A binder to this bacterial four-helix bundle protein faces a mixed surface: leucine, valine and isoleucine side chains lie along the helices among lysine, arginine and acidic residues. The problem is to cover the nonpolar groups while leaving the charged ones with either water or a suitable partner.

Target sequence: MKNELSDRLLKLAVEIIIYLRTIKNSEESKIIKYQLIKSATSSGANYEEAQGAPSKTDFSNKVRIALKEMRESNYWLKVIKEAKIDNQPILEKLLNESEELKRILGKIASKTRKGS

Starting nanobody (VHH): QWQLVESGGGLVQAGGSLRLSCTASGFTFSKLLMGWYRQTAGNEREWVAFISSSGRSVYADSVEGRFTISRDNAKNTVYLQMNSLKPEDTAVYYCAALDINDETETFEDYWGQGTPVTVSS

The two are predicted to dock like this:
């Protein structure tokens, strides 16, 4: 059922929040935390709204927004790694999950573009 | 001035139940991500459960199936129903709020003072 993806997106957002609380606040890390938490929570929220979309066009638009937000989440996780802000093993788990969710959302978005 | 006030902790025998409450003031409660954490002496705080502003919940593996988080936006209150309690659940339980402020582009953590729970064997 579609609830499985909604649950994975929420679980990722929560795991990101928990992870970011382990990172010491600084002026730059506060910016990264805000952007990442916002994009991760927004990805799930948009996919949730897609489930109630009144048309195929509205569904496709919401899924595309969810995909865009997941791409941004993946980007900020890469920034944490590449800027050496943190190197805990959980970071690799979050990177892998965001990559997979990005691919899944991309497949859904691709399918719903047919006929437009 | 914001407040997060936990209540409902206490002493209970293994297998028993407790219901924790956390009342928030000074927030736009319906927009908050709310959660529960717990802490044993000498350890880091451990996440227990979260509930989104829309009411979708998620749990740590150690408590899933035994604990239920819920919220009542009219009362500005989040609850943690703890069933089938084990001695390992002994901890100070903290209510947590996460406020994502789009106007200031900040994220802020807020914590209650904690309510102790002791589960005797």
């Amino acid at each position: 059922m579609k609830n499985e993806l909604s649950d994975r997106l929420l679980k990722l957002a929560v795991e990101i929040i928990i992870y970011l609380r382990t990172i010491k606040n600084s002026e730059e890390s506060k910016i990264i935390k805000y952007q990442l938490i916002k994009s991760a929570t927004s990805s799930g929220a948009n996919y949730e709204e897609a489930q109630g979309a009144p048309s195929k066009t509205d569904f496709s638009n919401k899924v595309r927004i969810a995909l865009k937000e997941m791409r941004e989440s993946n980007y900020w996780l890469k920034v944490i790694k590449e800027a050496k802000i943190d190197n805990q093993p959980i970071l690799e788990k979050l990177l892998n999950e965001s990559e997979e969710l990005k691919r899944i959302l991309g497949k859904i978005a691709s399918k719903t573009r047919k006929g437009s | 001035q914001w407040q997060l006030v936990e209540s409902g902790g206490g002493l209970v025998q293994a297998g028993g139940s407790l219901r924790l409450s956390c009342t928030a003031s000074g927030f736009t409660f319906s927009k908050l991500l709310m959660g529960w954490y717990r802490q044993t002496a000498g350890n880091e705080r451990e996440w227990v459960a979260f509930i989104s502003s829309s009411g979708r919940s998620v749990y740590a593996d150690s408590v899933e199936g035994r604990f239920t988080i819920s919220r009542d936006n009219a009362k500005n209150t989040v609850y943690l129903q703890m069933n089938s309690l084990k001695p390992e659940d002994t901890a100070v339980y903290y209510c947590a709020a996460l406020d994502i402020n789009d106007e200031t582009e900040t994220f802020e953590d807020y914590w209650g003072q904690g309510t102790p729970v002791t589960v005797s064997s």

Numbering is sequential along each chain and follows no antibody scheme. All structures and outcomes here are computed predictions, with no experimental test behind them. Each mutation is made in, and compared with, the working design, meaning the best one so far.

## Design 1: Asp109Leu

Binder Asp109, in CDR3, forms a salt bridge with target Arg21. Mutation to leucine is predicted to stabilize the complex, and this becomes the working design. Leu109 still lies against Arg21, although the salt bridge and a hydrogen bond from binder Tyr37 to Arg21 disappear. The ion pair may not have repaid the cost of stripping water from aspartate.

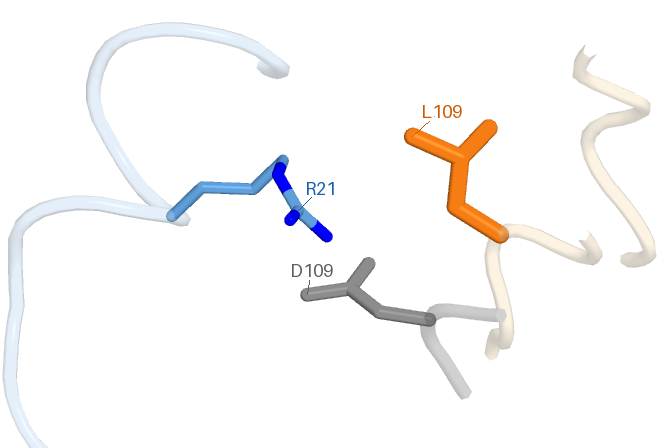
Asp109Leu beside target Arg21, with the old side chain gray, the new one orange and target residues blue. These views use one predicted model apiece and draw its polar contacts as dashes; the text goes by what most predictions agree on, which may be fewer bonds.

## Design 2: Leu109Pro

Proline replaces the leucine resting on target Arg21. Predicted affinity falls sharply, so leucine stays. Pro109 keeps that contact and binder Glu108 pairs with Arg21, but binder Asp102 loses its bonds to target Tyr34 and Lys38. Proline's constrained backbone probably distorts CDR3.

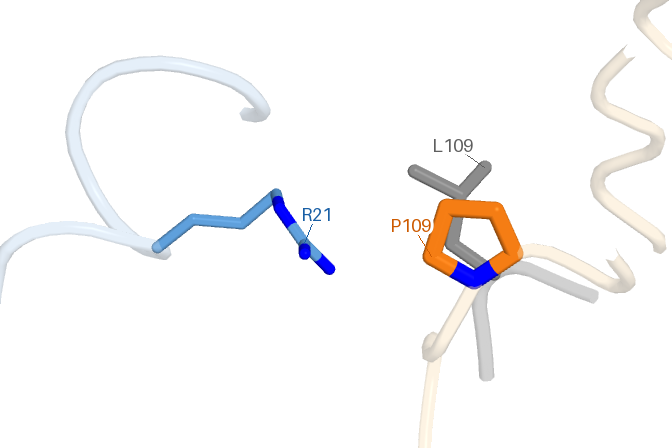
Leu109Pro beside target Arg21.

## Design 3: Leu98Asp

Leu98 in CDR3 sits against target Ile17. Aspartate here is predicted to destabilize the complex severely and is dropped. No reliable bound arrangement emerges, plausibly because a carboxylate is costly to bury against a hydrocarbon surface.

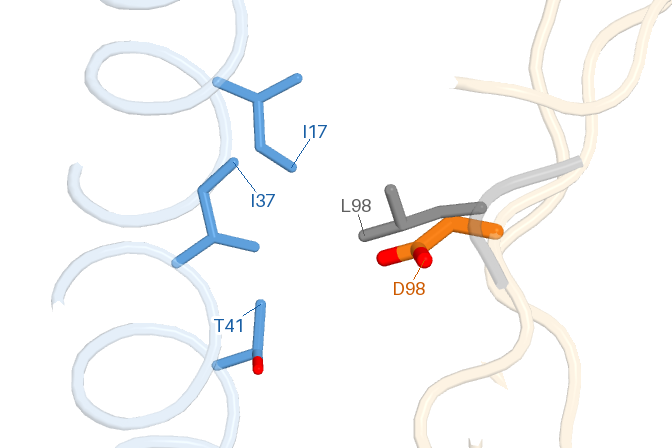
Leu98Asp laid onto the earlier pose, with target Ile17, Ile37 and Thr41.

## Design 4: Phe50Val

Phe50 in CDR2 covers target Val14. With valine, predicted affinity rises, and the mutation joins the working design. Val50 still meets Val14, while binder Val58 shifts from Val14 to target Asp7 and Leu109 leaves target Arg21. The smaller side chain may let the helix settle more comfortably.

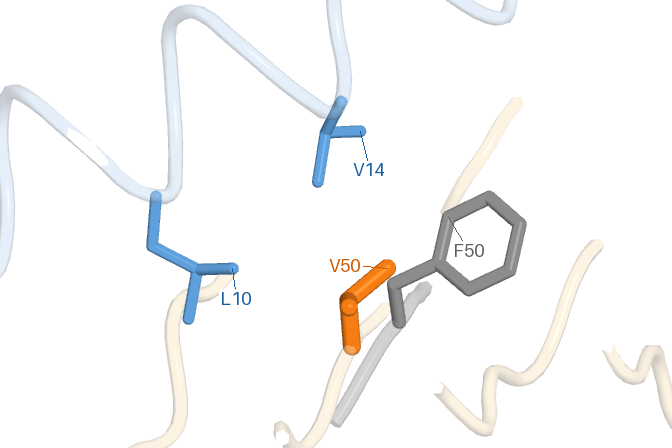
Phe50Val with target Leu10 and Val14.

## Design 5: Ser54Ile

Ser54 in CDR2 only grazes target Glu48. Isoleucine leaves predicted affinity about level and is not kept. It makes fuller contact with Glu48, but a nonpolar group probably gains little beside an acid.

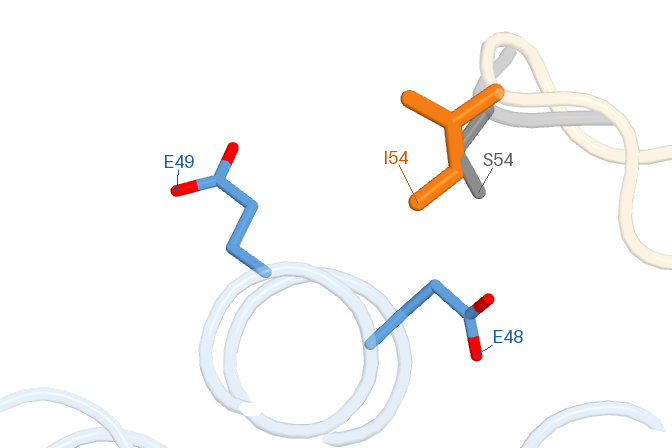
Ser54Ile with target Glu48 and Glu49.

## Design 6: Glu105Pro

Glu105 in CDR3 leans on target Tyr34. Proline is predicted to destabilize the complex greatly, so glutamate remains. Pro105 hardly reaches Tyr34, binder Ile100 loses that ring too, and binder Asp102 loses its bonds to target Tyr34 and Lys38. These scattered losses suggest an altered loop shape.

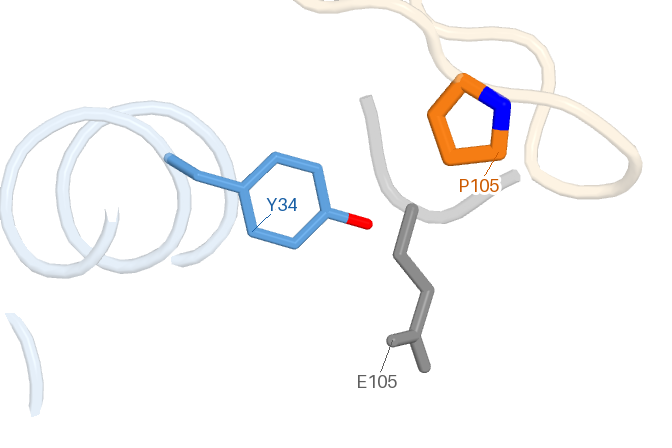
Glu105Pro near target Tyr34, with the old binder laid onto the new pose.

## Design 7: Ser57Leu

Ser57 in CDR2 has marginal contact with target Asp7 and Leu10. Leucine brings a steep fall in predicted affinity and is discarded. It stays just as peripheral, while binder Val50 gains target Leu10 and binder Ile100 gains target Thr41. The contacts do not explain this result.

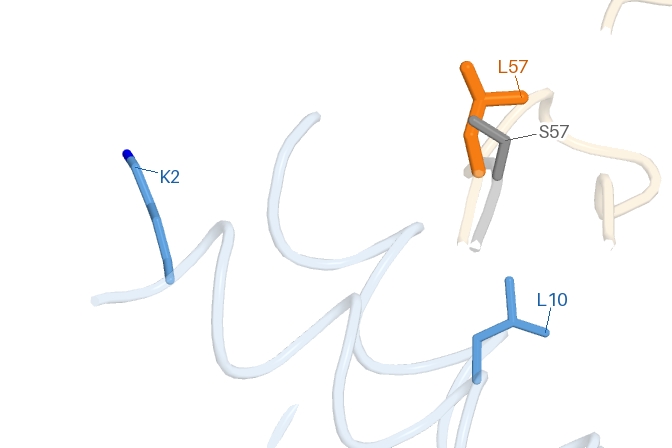
Ser57Leu with target Lys2 and Leu10.

## Design 8: Ser54Lys

Binder Ser54, at the fringe of target Glu48, now becomes lysine. Predicted affinity scarcely moves, and serine stays. Lys54 brushes target Glu49 without forming a salt bridge, so its charge probably remains in water.

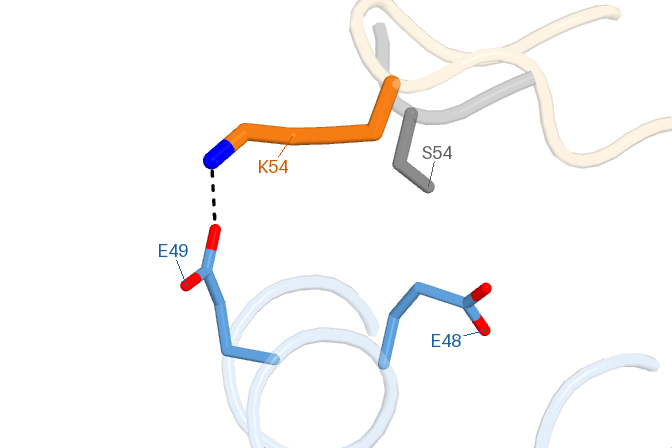
Ser54Lys with target Glu48 and Glu49.

## Design 9: Val58Tyr

Val58 in CDR2 nestles among target Asp7, Leu10 and Lys11. Tyrosine is predicted to destabilize the complex and is not adopted. It keeps Lys11, reaches target Val14 and hydrogen-bonds to target Glu15, but gives up Asp7 and Leu10. The longer reach apparently fails to replace valine's close fit.

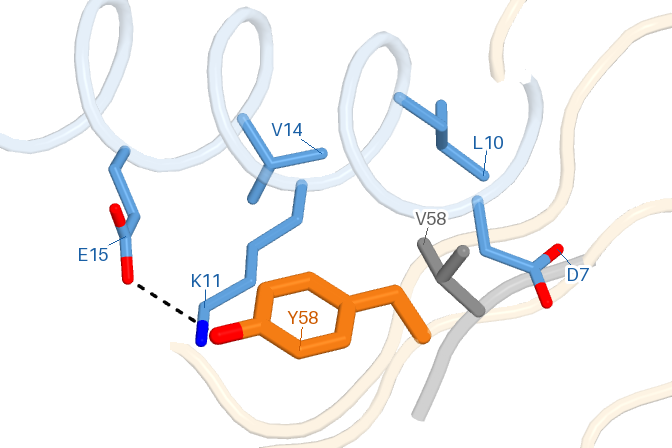
Val58Tyr with target Asp7, Leu10, Lys11, Val14 and Glu15.

## Design 10: Val58Glu

Glutamate takes the same valine's place among target Asp7, Leu10 and Lys11. Predicted affinity falls, and valine is retained. Glu58 touches Asp7 and Leu10 but loses Lys11, and repulsion from the nearby Asp7 carboxylate likely adds a penalty.

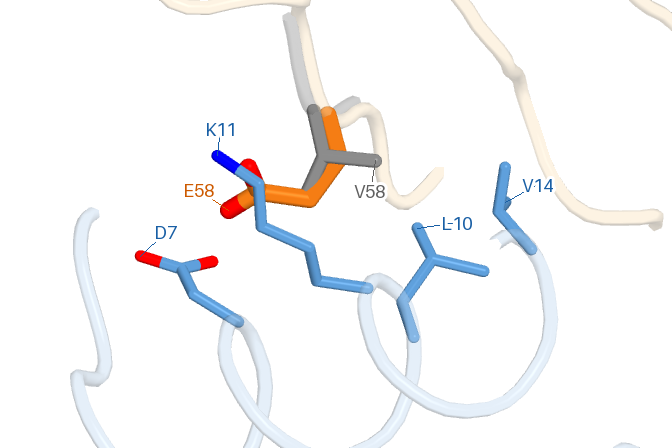
Val58Glu with target Asp7, Leu10, Lys11 and Val14.

## Design 11: Val58Gln

Binder Val58, against target Asp7, Leu10 and Lys11, becomes uncharged glutamine. The mutation is predicted to destabilize the complex and is set aside. Gln58 holds Leu10 and Lys11 but not Asp7. Since even a neutral replacement suffers, valine's compact, nonpolar shape seems to matter.

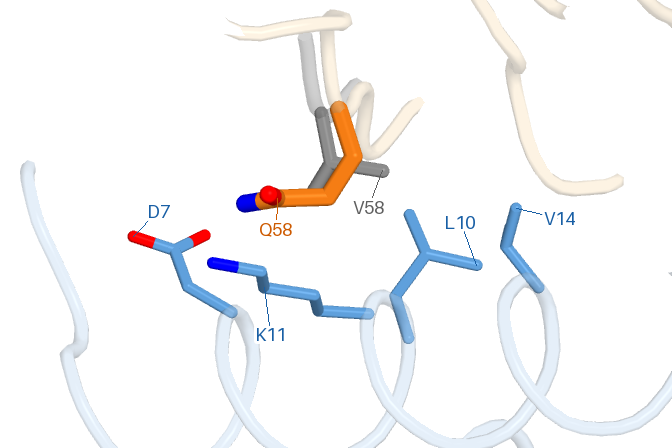
Val58Gln with target Asp7, Leu10, Lys11 and Val14.

## Design 12: Arg56Met

Arg56 in CDR2 lies along target Ser6, Leu10 and Glu48 and forms salt bridges with Asp7 and Glu48. Predicted affinity falls with methionine, so arginine stays. Met56 preserves the packing but neither bridge, which suggests that the positive charge contributes. Binder Ser52 also loses target Leu10, and binder Ile100 loses target Tyr34.

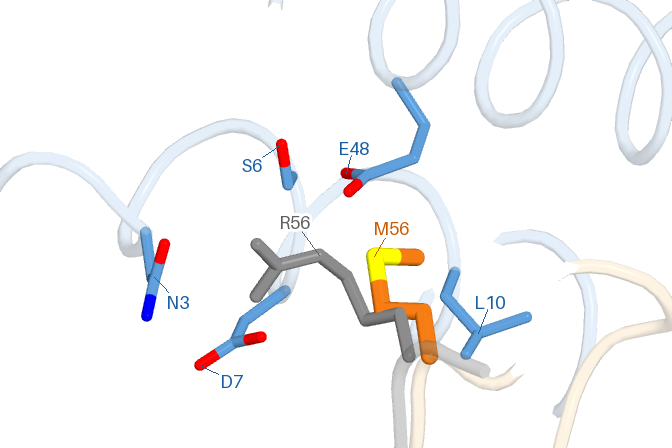
Arg56Met with target Asn3, Ser6, Asp7, Leu10 and Glu48.

## Design 13: Tyr59Asp

Tyr59 in CDR2 just skims target Lys11. Aspartate makes no clear difference to predicted affinity and is not carried forward. Asp59 has no consistent target contact, so this position probably contributes little to the interface.

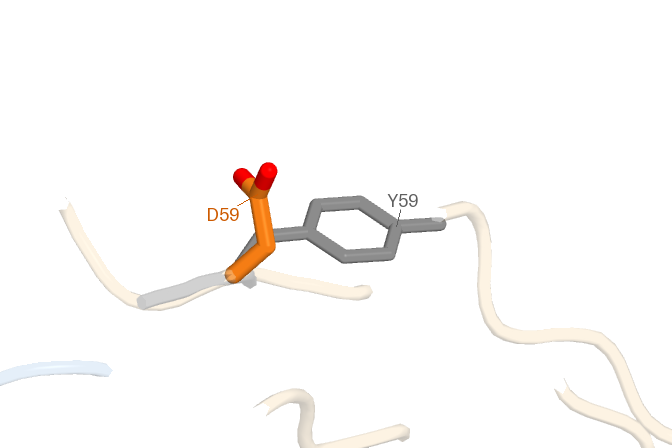
Tyr59Asp, with no target residue close enough to draw.

## Design 14: Asp102Arg

Asp102 in CDR3 hydrogen-bonds to target Tyr34 and pairs with target Lys38. With arginine, predicted affinity is essentially unchanged, and the working design stands. Arg102 lies along Lys38 and hydrogen-bonds to target Ser42. Either the new contacts offset the old, or neither set is worth much.

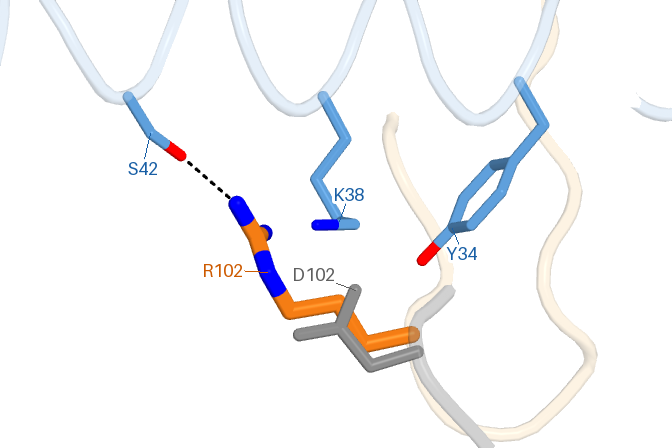
Asp102Arg with target Tyr34, Lys38 and Ser42.

## Design 15: Leu33Tyr

Leu33 in CDR1 is only just within reach of target Leu10 and Thr41. Tyrosine is predicted to be roughly neutral, and leucine remains. The ring contacts both residues more fully, a gain perhaps cancelled by the cost of accommodating it.

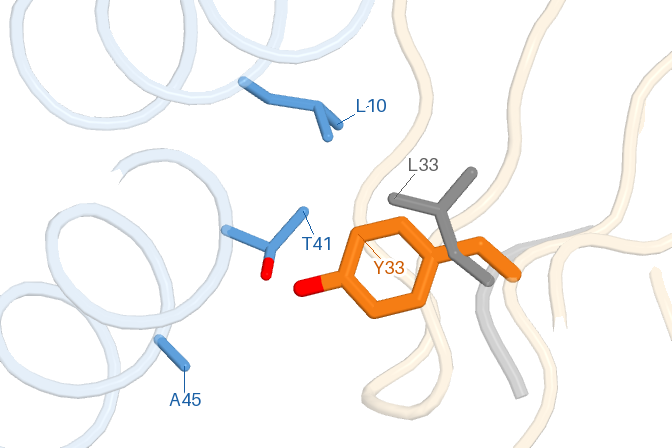
Leu33Tyr with target Leu10, Thr41 and Ala45.

## Design 16: Phe107Tyr

Phe107 in CDR3 rests against target Lys33, Tyr34 and Ile37. Predicted affinity rises with tyrosine, which enters the working design. The same three contacts persist, so they offer no clear explanation. The hydroxyl may suit the partly polar surroundings while the ring preserves the packing.

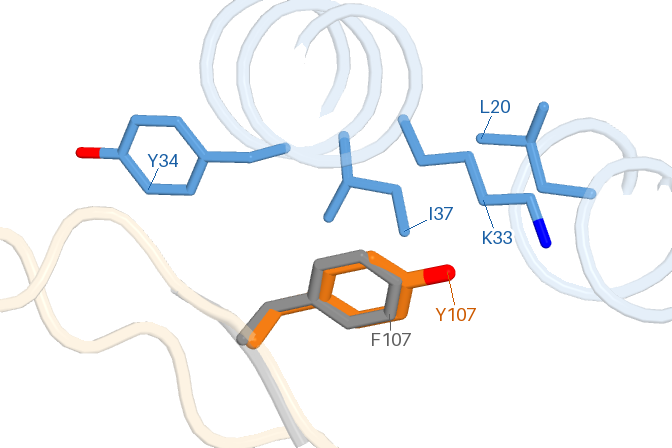
Phe107Tyr with target Leu20, Lys33, Tyr34 and Ile37.

## Design 17: Val58Arg

Arginine replaces binder Val58 amid target Asp7, Leu10 and Lys11. It is predicted to destabilize the complex strongly and is rejected. Arg58 touches Leu10 and Lys11, placing like charges together, while binder Tyr37 loses target Ile18 and binder Trp47 loses Lys11. Repulsion and bulk probably both contribute.

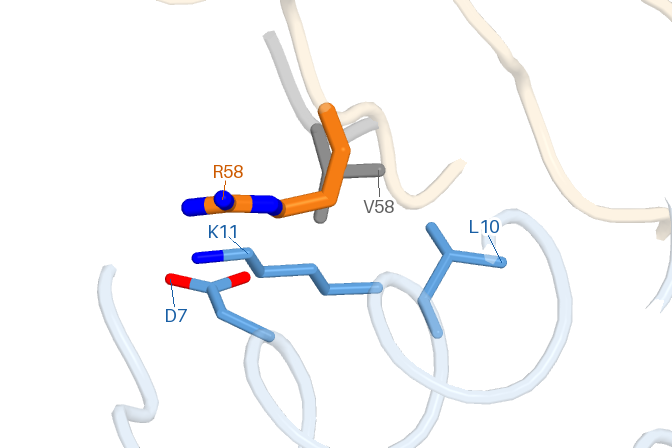
Val58Arg with target Asp7, Leu10 and Lys11.

## Design 18: Tyr107Lys

Binder Tyr107, whose ring meets target Lys33, Tyr34 and Ile37, becomes lysine. Predicted affinity falls steeply, so tyrosine is kept. The binder can no longer be placed with confidence. Likely causes are the lost ring and a positive charge near Lys33.

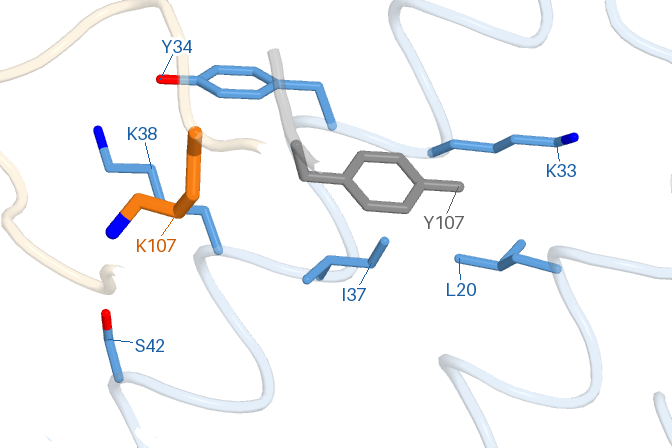
Tyr107Lys with target Leu20, Lys33, Tyr34, Ile37, Lys38 and Ser42.

## What the target favors

The best overall is design 16, carrying Phe50Val/Phe107Tyr/Asp109Leu, with predicted affinity far above that of the start.

Final sequence: QWQLVESGGGLVQAGGSLRLSCTASGFTFSKLLMGWYRQTAGNEREWVAVISSSGRSVYADSVEGRFTISRDNAKNTVYLQMNSLKPEDTAVYYCAALDINDETETYELYWGQGTPVTVSS

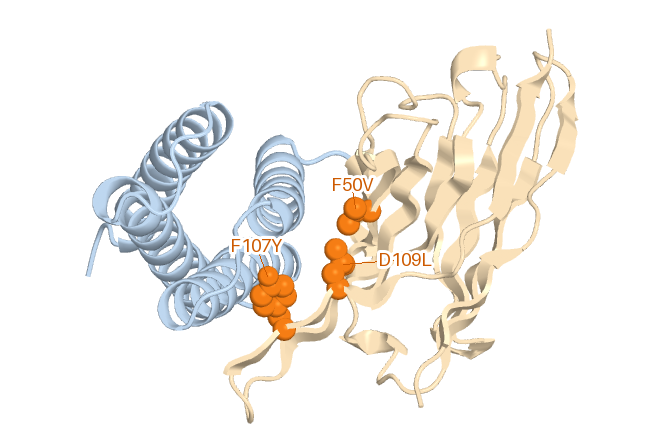
The final complex, with the target pale blue, the binder pale orange and the side chains that differ from the start as orange spheres.

The predictions favor nonpolar cover for the target's aliphatic residues: binder Leu98 on target Ile17 and Ile37, valine over phenylalanine at binder position 50 against target Val14, and compact Val58 against target Asp7, Leu10 and Lys11. They also favor an aromatic ring at binder position 107, preferably tyrosine, and Arg56 to pair with target Asp7 and Glu48. Leucine is preferred at binder position 109, although it has no steady contact in the final model. Framework Tyr37, Trp47 and Trp111 and CDR3 Ile100 also contact the target but are not varied.

The predictions disfavor aspartate at binder position 98, lysine at 107, larger or polar residues at 58, leucine at 57, and proline at 105 or 109. The mutations tried at 33, 54, 59 and 102 make little difference, so an added contact alone is no reason to expect higher affinity.